# Editing a minibinder against a peptidase M15B domain

The surface this binder covered, on a peptidase M15B domain-containing protein from Galliscardovia ingluviei, was a strand rich in aromatic residues with helices on either side. The binder was an 89-residue miniprotein. Nothing was tested at the bench, so all structures and outcomes here are computed predictions.

Target sequence: MARIHERAGPAITQKIQHIAPQYGFVLRFPDGKQDVTGIEYEDWHYRYVGPEIAQYMTAQGWTLEELVSNLNNPAQ

Starting binder: MSIEERLEKRRRKYAEKAKKILIKLPDGREALLTYLKNEGDVAVVSEEFESESEALEFIRERRRDSRYKNAPFIVLFKDGSGNLIIIER

In the starting model, the binder's third strand paired with the target's backbone at W44 and Y46, and the preceding loop extended the pairing to Y48. The binder's first helix lay across target I16, I19, Y23 and F25, while its first two strands and the loop between them reached target I53, Y56 and W62.

## 1. D27L, T34I and V42Y

Binder D27, in a loop, grazed target Y56. Binder T34, on the second strand, lay against target Y48 and G50 and hydrogen-bonded to the backbone of V49 and G50. Binder V42, on the third strand, touched target F25 and paired with Y46.

For this variant, the predicted affinity declined steeply. No reliable binding arrangement emerged, leaving no new contacts to interpret. A tyrosine may have crowded the paired strands, but the edits could not be judged separately.

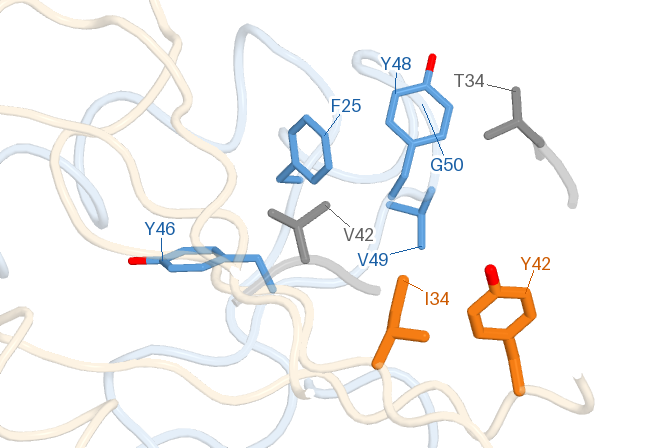
V42Y and T34I laid onto the earlier pose near target F25, Y46, Y48, V49 and G50, with old side chains gray, new ones orange and target residues blue. The close-ups each come from a single predicted structure, whose polar contacts are dashed; the text follows the consensus of the predictions, so the two can differ.

## 2. G40D

Binder G40, in the loop entering the third strand, made a backbone hydrogen bond with target Y48. G40D was likely a major setback for binding, as modelled.

The aspartate formed a salt bridge with target R47, but the backbone bond disappeared, and binder T34 and L36 lost touch with target G50 and Y48, respectively. Glycine fits tight spaces and allows unusual backbone angles, and the pairing probably depended on that.

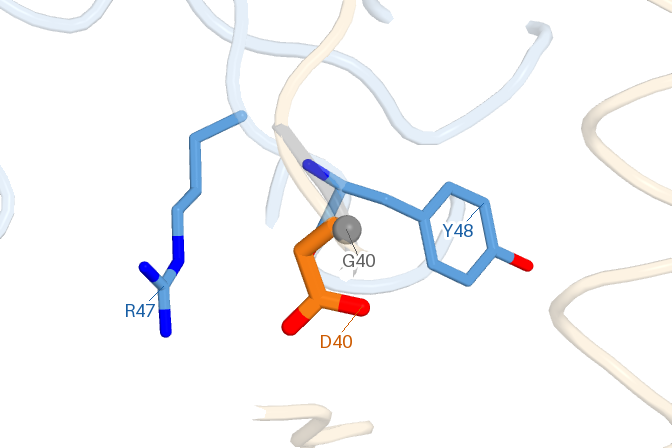
G40D beside target R47 and Y48.

## 3. G40P

The same binder glycine, bonded to the backbone of target Y48, became proline. Introduced into the binder, G40P gave a predicted affinity that was severely compromised.

The complex could not be modelled with confidence. Proline has a constrained backbone and no amide hydrogen to donate, so it was presumably ill suited to this turn into the paired strand.

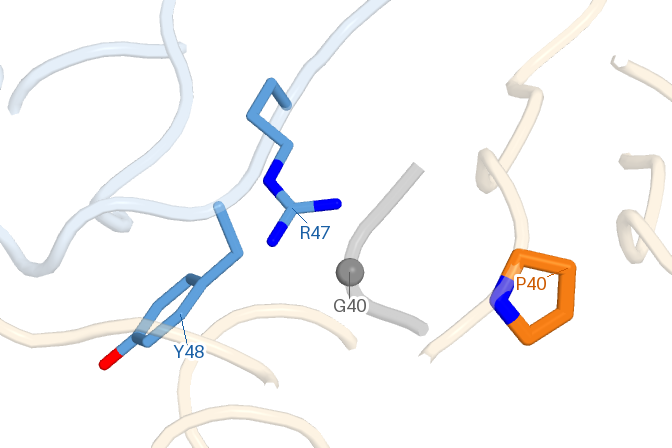
G40P laid onto the earlier pose, near target R47 and Y48.

## 4. R11A, S46A and E47G

Binder R11, on the first helix, rested against target Y23 and Y48. Binder S46 touched target I12, and binder E47, in the following loop, brushed target A8. Together, the edits seemed to leave predicted affinity higher, and this became the best design so far.

A11 now met target F25 and Y48, A46 stayed against I12, and G47 lightly touched H5 and A8. Binder A31 also reached target I53, though binder L36 left Y48. Smaller, less polar side chains may have suited these largely hydrophobic surfaces, but no single edit could be credited.

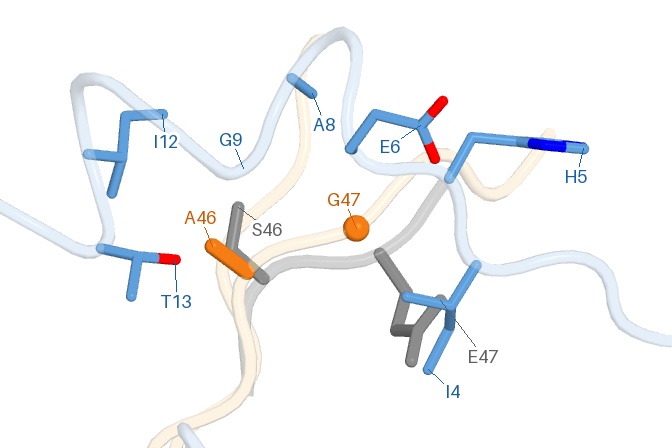
S46A and E47G near target H5, A8, G9, I12 and T13.

## 5. E4A

Binder E4 formed a salt bridge with target K15 and leaned on I19 and Y23. For the E4A variant, the computed affinity held steady, and the edit was not kept.

Alanine retained only the contact with target Y23. The salt bridge apparently contributed little, as is common for charge pairs exposed to water.

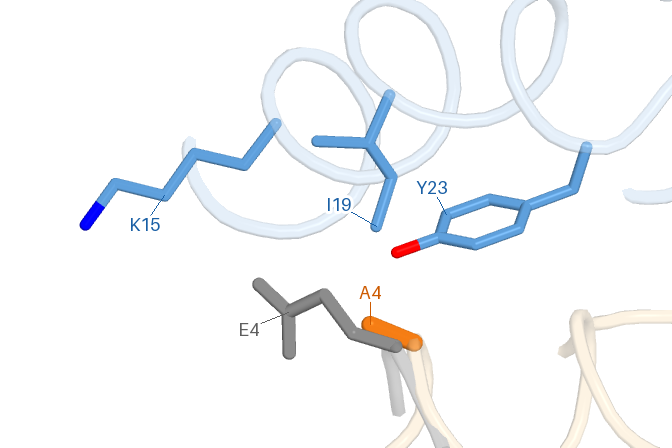
E4A with target K15, I19 and Y23.

## 6. V44F

Binder V44 sat against target I16 and Y46 and paired through its backbone with W44. V44F was likely a setback for predicted affinity and was dropped.

Phenylalanine kept the same partners and the backbone pairing, so the contacts did not explain the decline. The space may simply have fitted a compact, strand-favoring valine better than a ring.

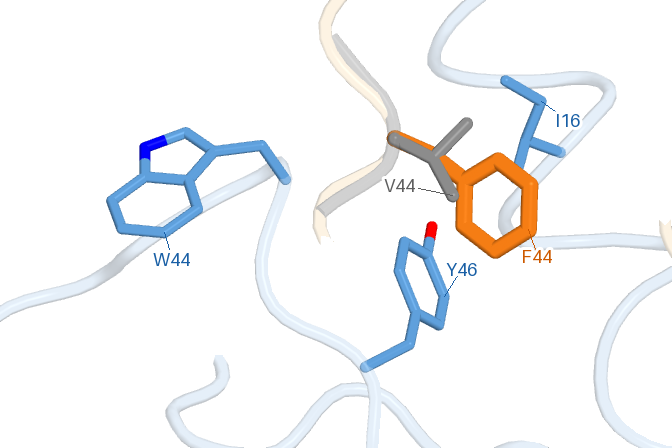
V44F among target I16, W44 and Y46.

## 7. E48D

Binder E48, in the loop after the third strand, lay against target R7. Shortening it to aspartate gave a predicted affinity that was improved, and E48D joined the best design so far.

D48 only skimmed target R7 and A8, while binder A31 gained contact with target E52, and binder L76 with target I12. The shorter side chain may have let the binder settle differently, since its own contacts offered no explanation.

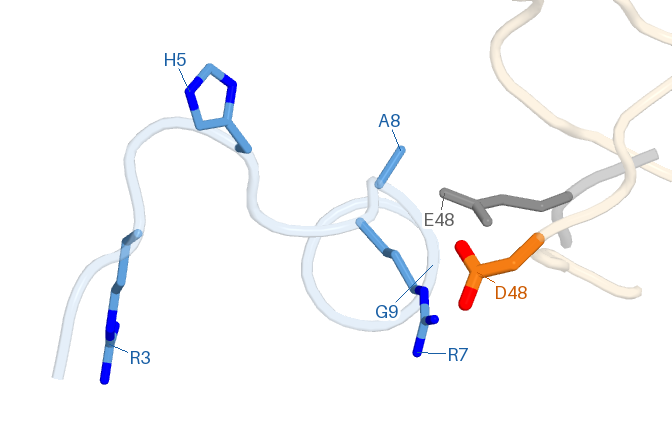
E48D near target H5, R7 and A8.

## 8. P26F, V44Y and Y68H

Binder P26 nestled against target Y56, W62 and N70, and binder V44 against target I16 and Y46. Binder Y68 rested on target W44 and hydrogen-bonded to it and to E42. The combination appeared to leave modelled affinity far lower.

F26 lost target Y56, and H68 kept its contact with W44 but not the hydrogen bonds. Y44 retained the valine's partners, while binder L76 came away from target I16. A ring at binder position 44 had already been unfavorable alone, though any of these changes could have contributed.

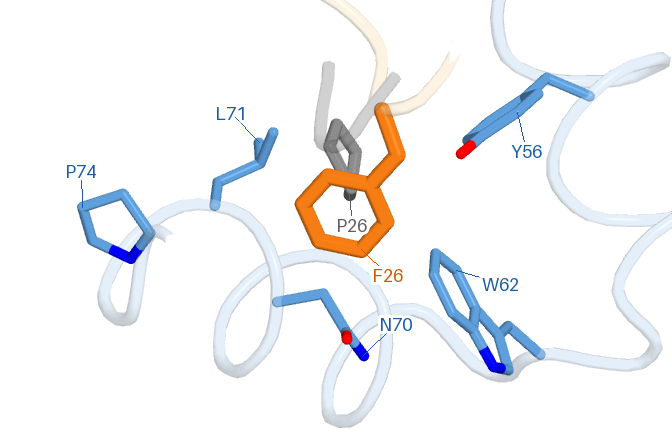
P26F beside target Y56, W62 and N70.

## 9. E8I, A11M and A43M

Binder E8 touched target Y23, binder A11 met target F25 and Y48, and binder A43 grazed target W44. For this variant, the predicted affinity declined sharply.

I8 spread over target I19, A20 and Y23, M11 exchanged Y48 for Y46, and M43 lay against W44 and H45. Binder I3 lost target I16, while binder E4 and L7 gained it, and E4 lost its salt bridge. This suggested that added bulk had displaced the first helix, outweighing the new hydrophobic contacts.

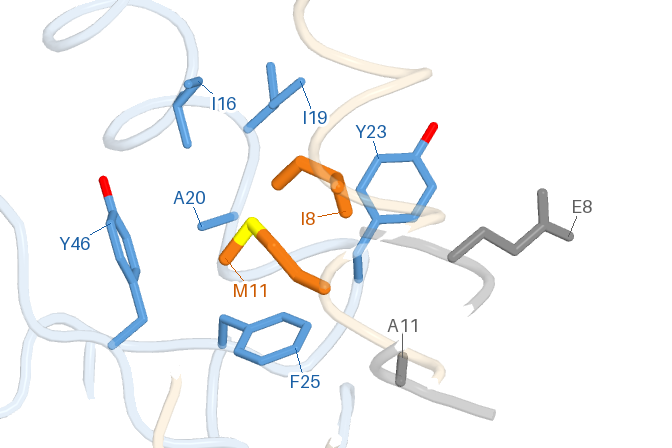
A11M and E8I near target I19, A20, Y23, F25 and Y46, with the old binder laid onto the new pose.

## 10. L76V

Binder L76, on the fourth strand, bridged target I12 and I16. The prediction made L76V a likely setback.

Valine reached target I12 alone, and binder E39 lost its backbone hydrogen bond to target R47. Leucine's extra length was probably needed to cover both isoleucines, which lie a helical turn apart.

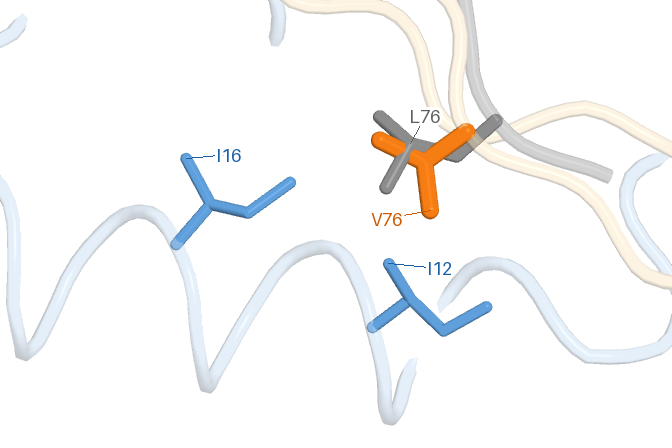
L76V with target I12 and I16.

## 11. Y14V, G40Y and A46N

Binder Y14 covered target F25 and Y48, binder G40 paired with target Y48, and binder A46 sat against target G9 and I12. Introduced together, these edits gave a computed affinity that was badly compromised.

V14 lost target F25, and Y40 merely brushed Y48, without the backbone bond. N46 hydrogen-bonded to target T13 and the backbone of A8 and G9, but left I12. Given the earlier substitutions at G40, losing the glycine may have been enough to account for the result.

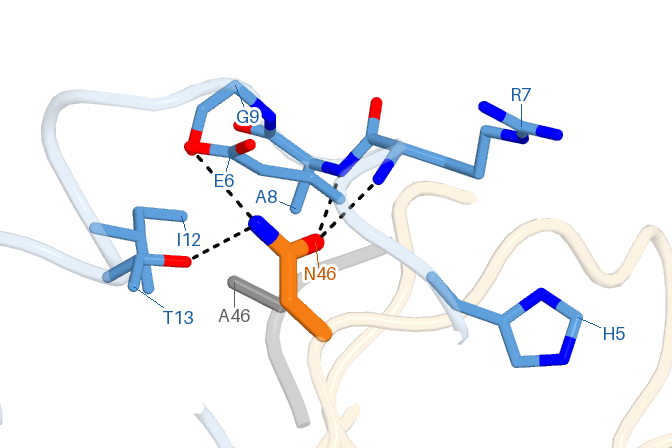
A46N near target A8, G9, I12 and T13.

## 12. T34Y

By this stage, binder T34 touched target Y48 and V49 and paired with the V49 backbone. It seemed that T34Y left predicted affinity higher, and the variant became the best design so far.

Tyrosine preserved those interactions and extended over target G50. A glycine leaves the backbone exposed, which plausibly offered a flat resting place for the ring.

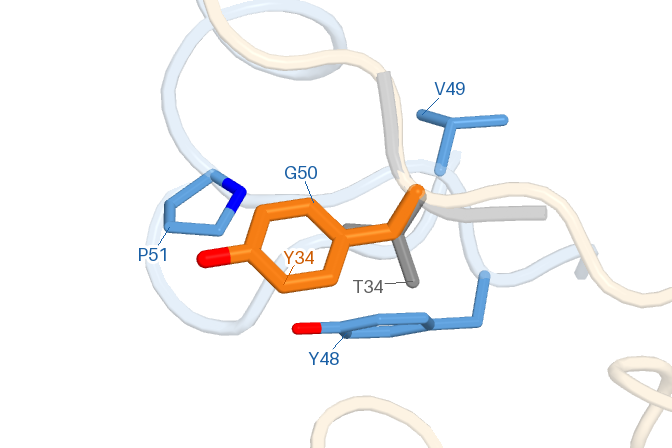
T34Y beside target Y48, V49, G50 and P51.

## 13. L32Q

Binder L32 engaged target E52 through a backbone hydrogen bond. For the L32Q variant, the modelled affinity held steady, and leucine was retained.

Glutamine made the same bond. Because the interaction used the binder's main chain, the side chain probably mattered little to the target.

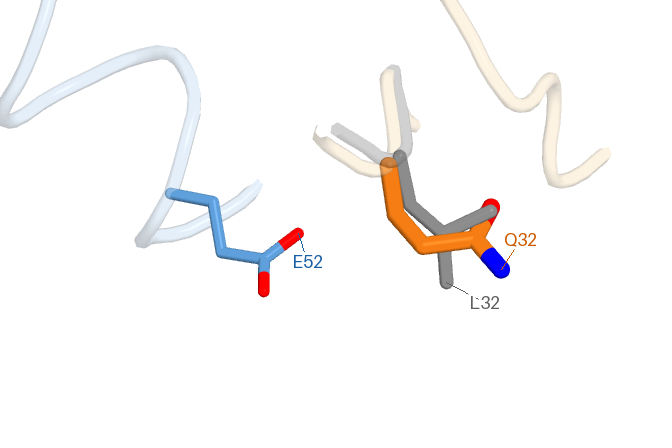
L32Q next to target E52.

## 14. E4D, L7I and V44W

Binder E4 paired with target K15 and touched I19 and Y23. Binder L7 lay on target I19, Y23 and F25, and binder V44 on target I16 and Y46. The combination was likely a setback for predicted binding.

D4 kept the salt bridge but lost target Y23, I7 added I16, and W44 of the binder kept the valine's partners. As with V44Y, binder L76 lost target I16. Crowding by the large ring was a reasonable suspect, although the edit was not tested alone.

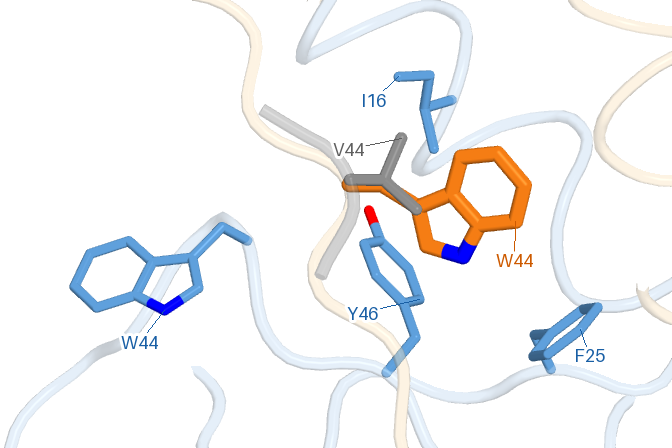
V44W among target I16, F25, W44 and Y46.

## 15. D27Q

Binder D27 made only glancing contact with target Y56. Introduced into the binder, D27Q gave a predicted affinity that was greatly compromised.

Glutamine found no stable partner on the target. Neighboring binder P26 lost target Y56 and W62, and binder A31 lost E52. The aspartate may have helped position its loop, a role its slight direct contact would not reveal.

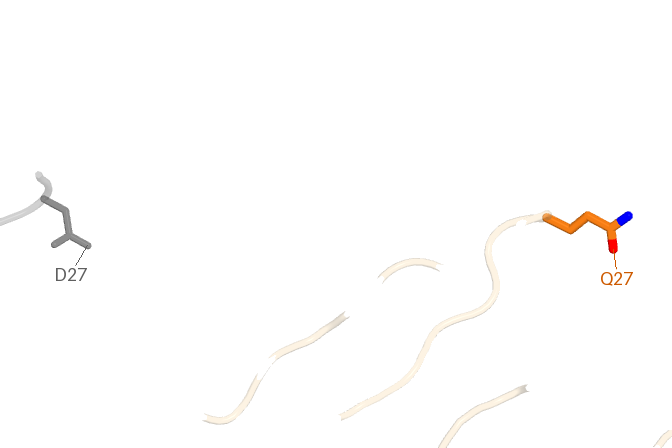
D27Q, with the old binder laid onto the new pose and no target residue close enough to be drawn.

## 16. D27E

The same binder aspartate, at the edge of target Y56, was changed to glutamate. D27E appeared to leave predicted affinity where it was, and was not carried forward.

Glutamate lay against target Y56 and hydrogen-bonded to it, though binder A31 again lost E52. Since glutamate and glutamine are similar in size, the contrast suggested that negative charge mattered here more than length.

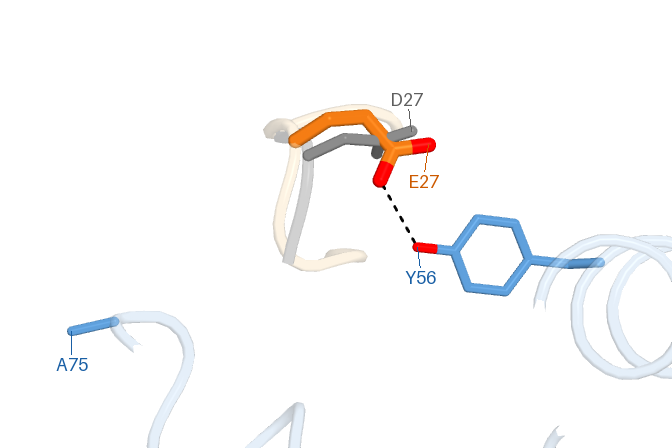
D27E near target Y56 and A75.

## 17. R29Q, D41H and A43R

Binder R29 rested on target Y56, and binder A43 on target W44. Binder D41 touched and hydrogen-bonded to target H45 and formed a salt bridge with R47. For this variant, the computed affinity held steady, and the edits were not kept.

Q29 only grazed target Y56, and R43 stayed against W44. H41 kept the hydrogen bond to H45 and lay against R47 without the salt bridge. These positions seemed tolerant, although gains and losses could have cancelled.

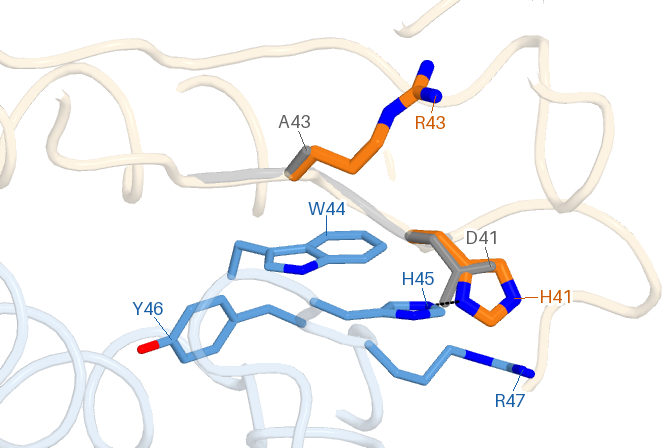
D41H and A43R along target W44, H45, Y46 and R47.

## What this target wants from a binder

The best design overall was variant 12, carrying R11A, S46A, E47G, E48D and T34Y. Its interface was modelled confidently, and its predicted binding was far better than that of the starting design.

Final binder: MSIEERLEKRARKYAEKAKKILIKLPDGREALLYYLKNEGDVAVVAGDFESESEALEFIRERRRDSRYKNAPFIVLFKDGSGNLIIIER

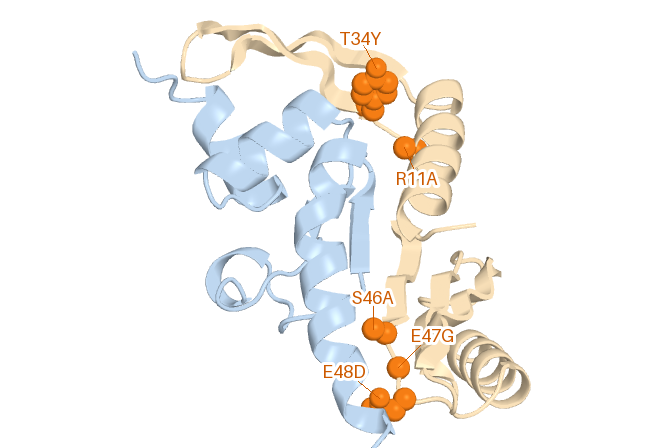
The final complex, with the target pale blue, the binder pale orange and side chains that differ from the start as orange spheres.

The predictions favored preserving the backbone pairing of binder positions 44, 42, 40 and 34 with target W44, Y46, Y48 and V49. Within it, the binder did best with glycine at 40, a compact valine at 44 and tyrosine at 34, lying over target G50. Valine at 42 was replaced only in combination, so its necessity remained uncertain.

Around that core, the models favored hydrophobic side chains of fitting size. Binder L76 spanned target I12 and I16, binder L7 and Y14 covered target F25, and binder P26 sat against target Y56 and W62. Small residues at binder positions 11, 46 and 47 were favorable as a group, as was aspartate over glutamate at 48. Position 27 appeared to need an acidic residue, whereas 4 and 32 tolerated the single substitutions tried.

The predictions argued against replacing binder G40, placing rings at 44, shortening L76 or adding bulk at 8, 11 and 43 together. New salt bridges and hydrophobic contacts did not rescue variants in which the strand pairing or helix placement was disturbed.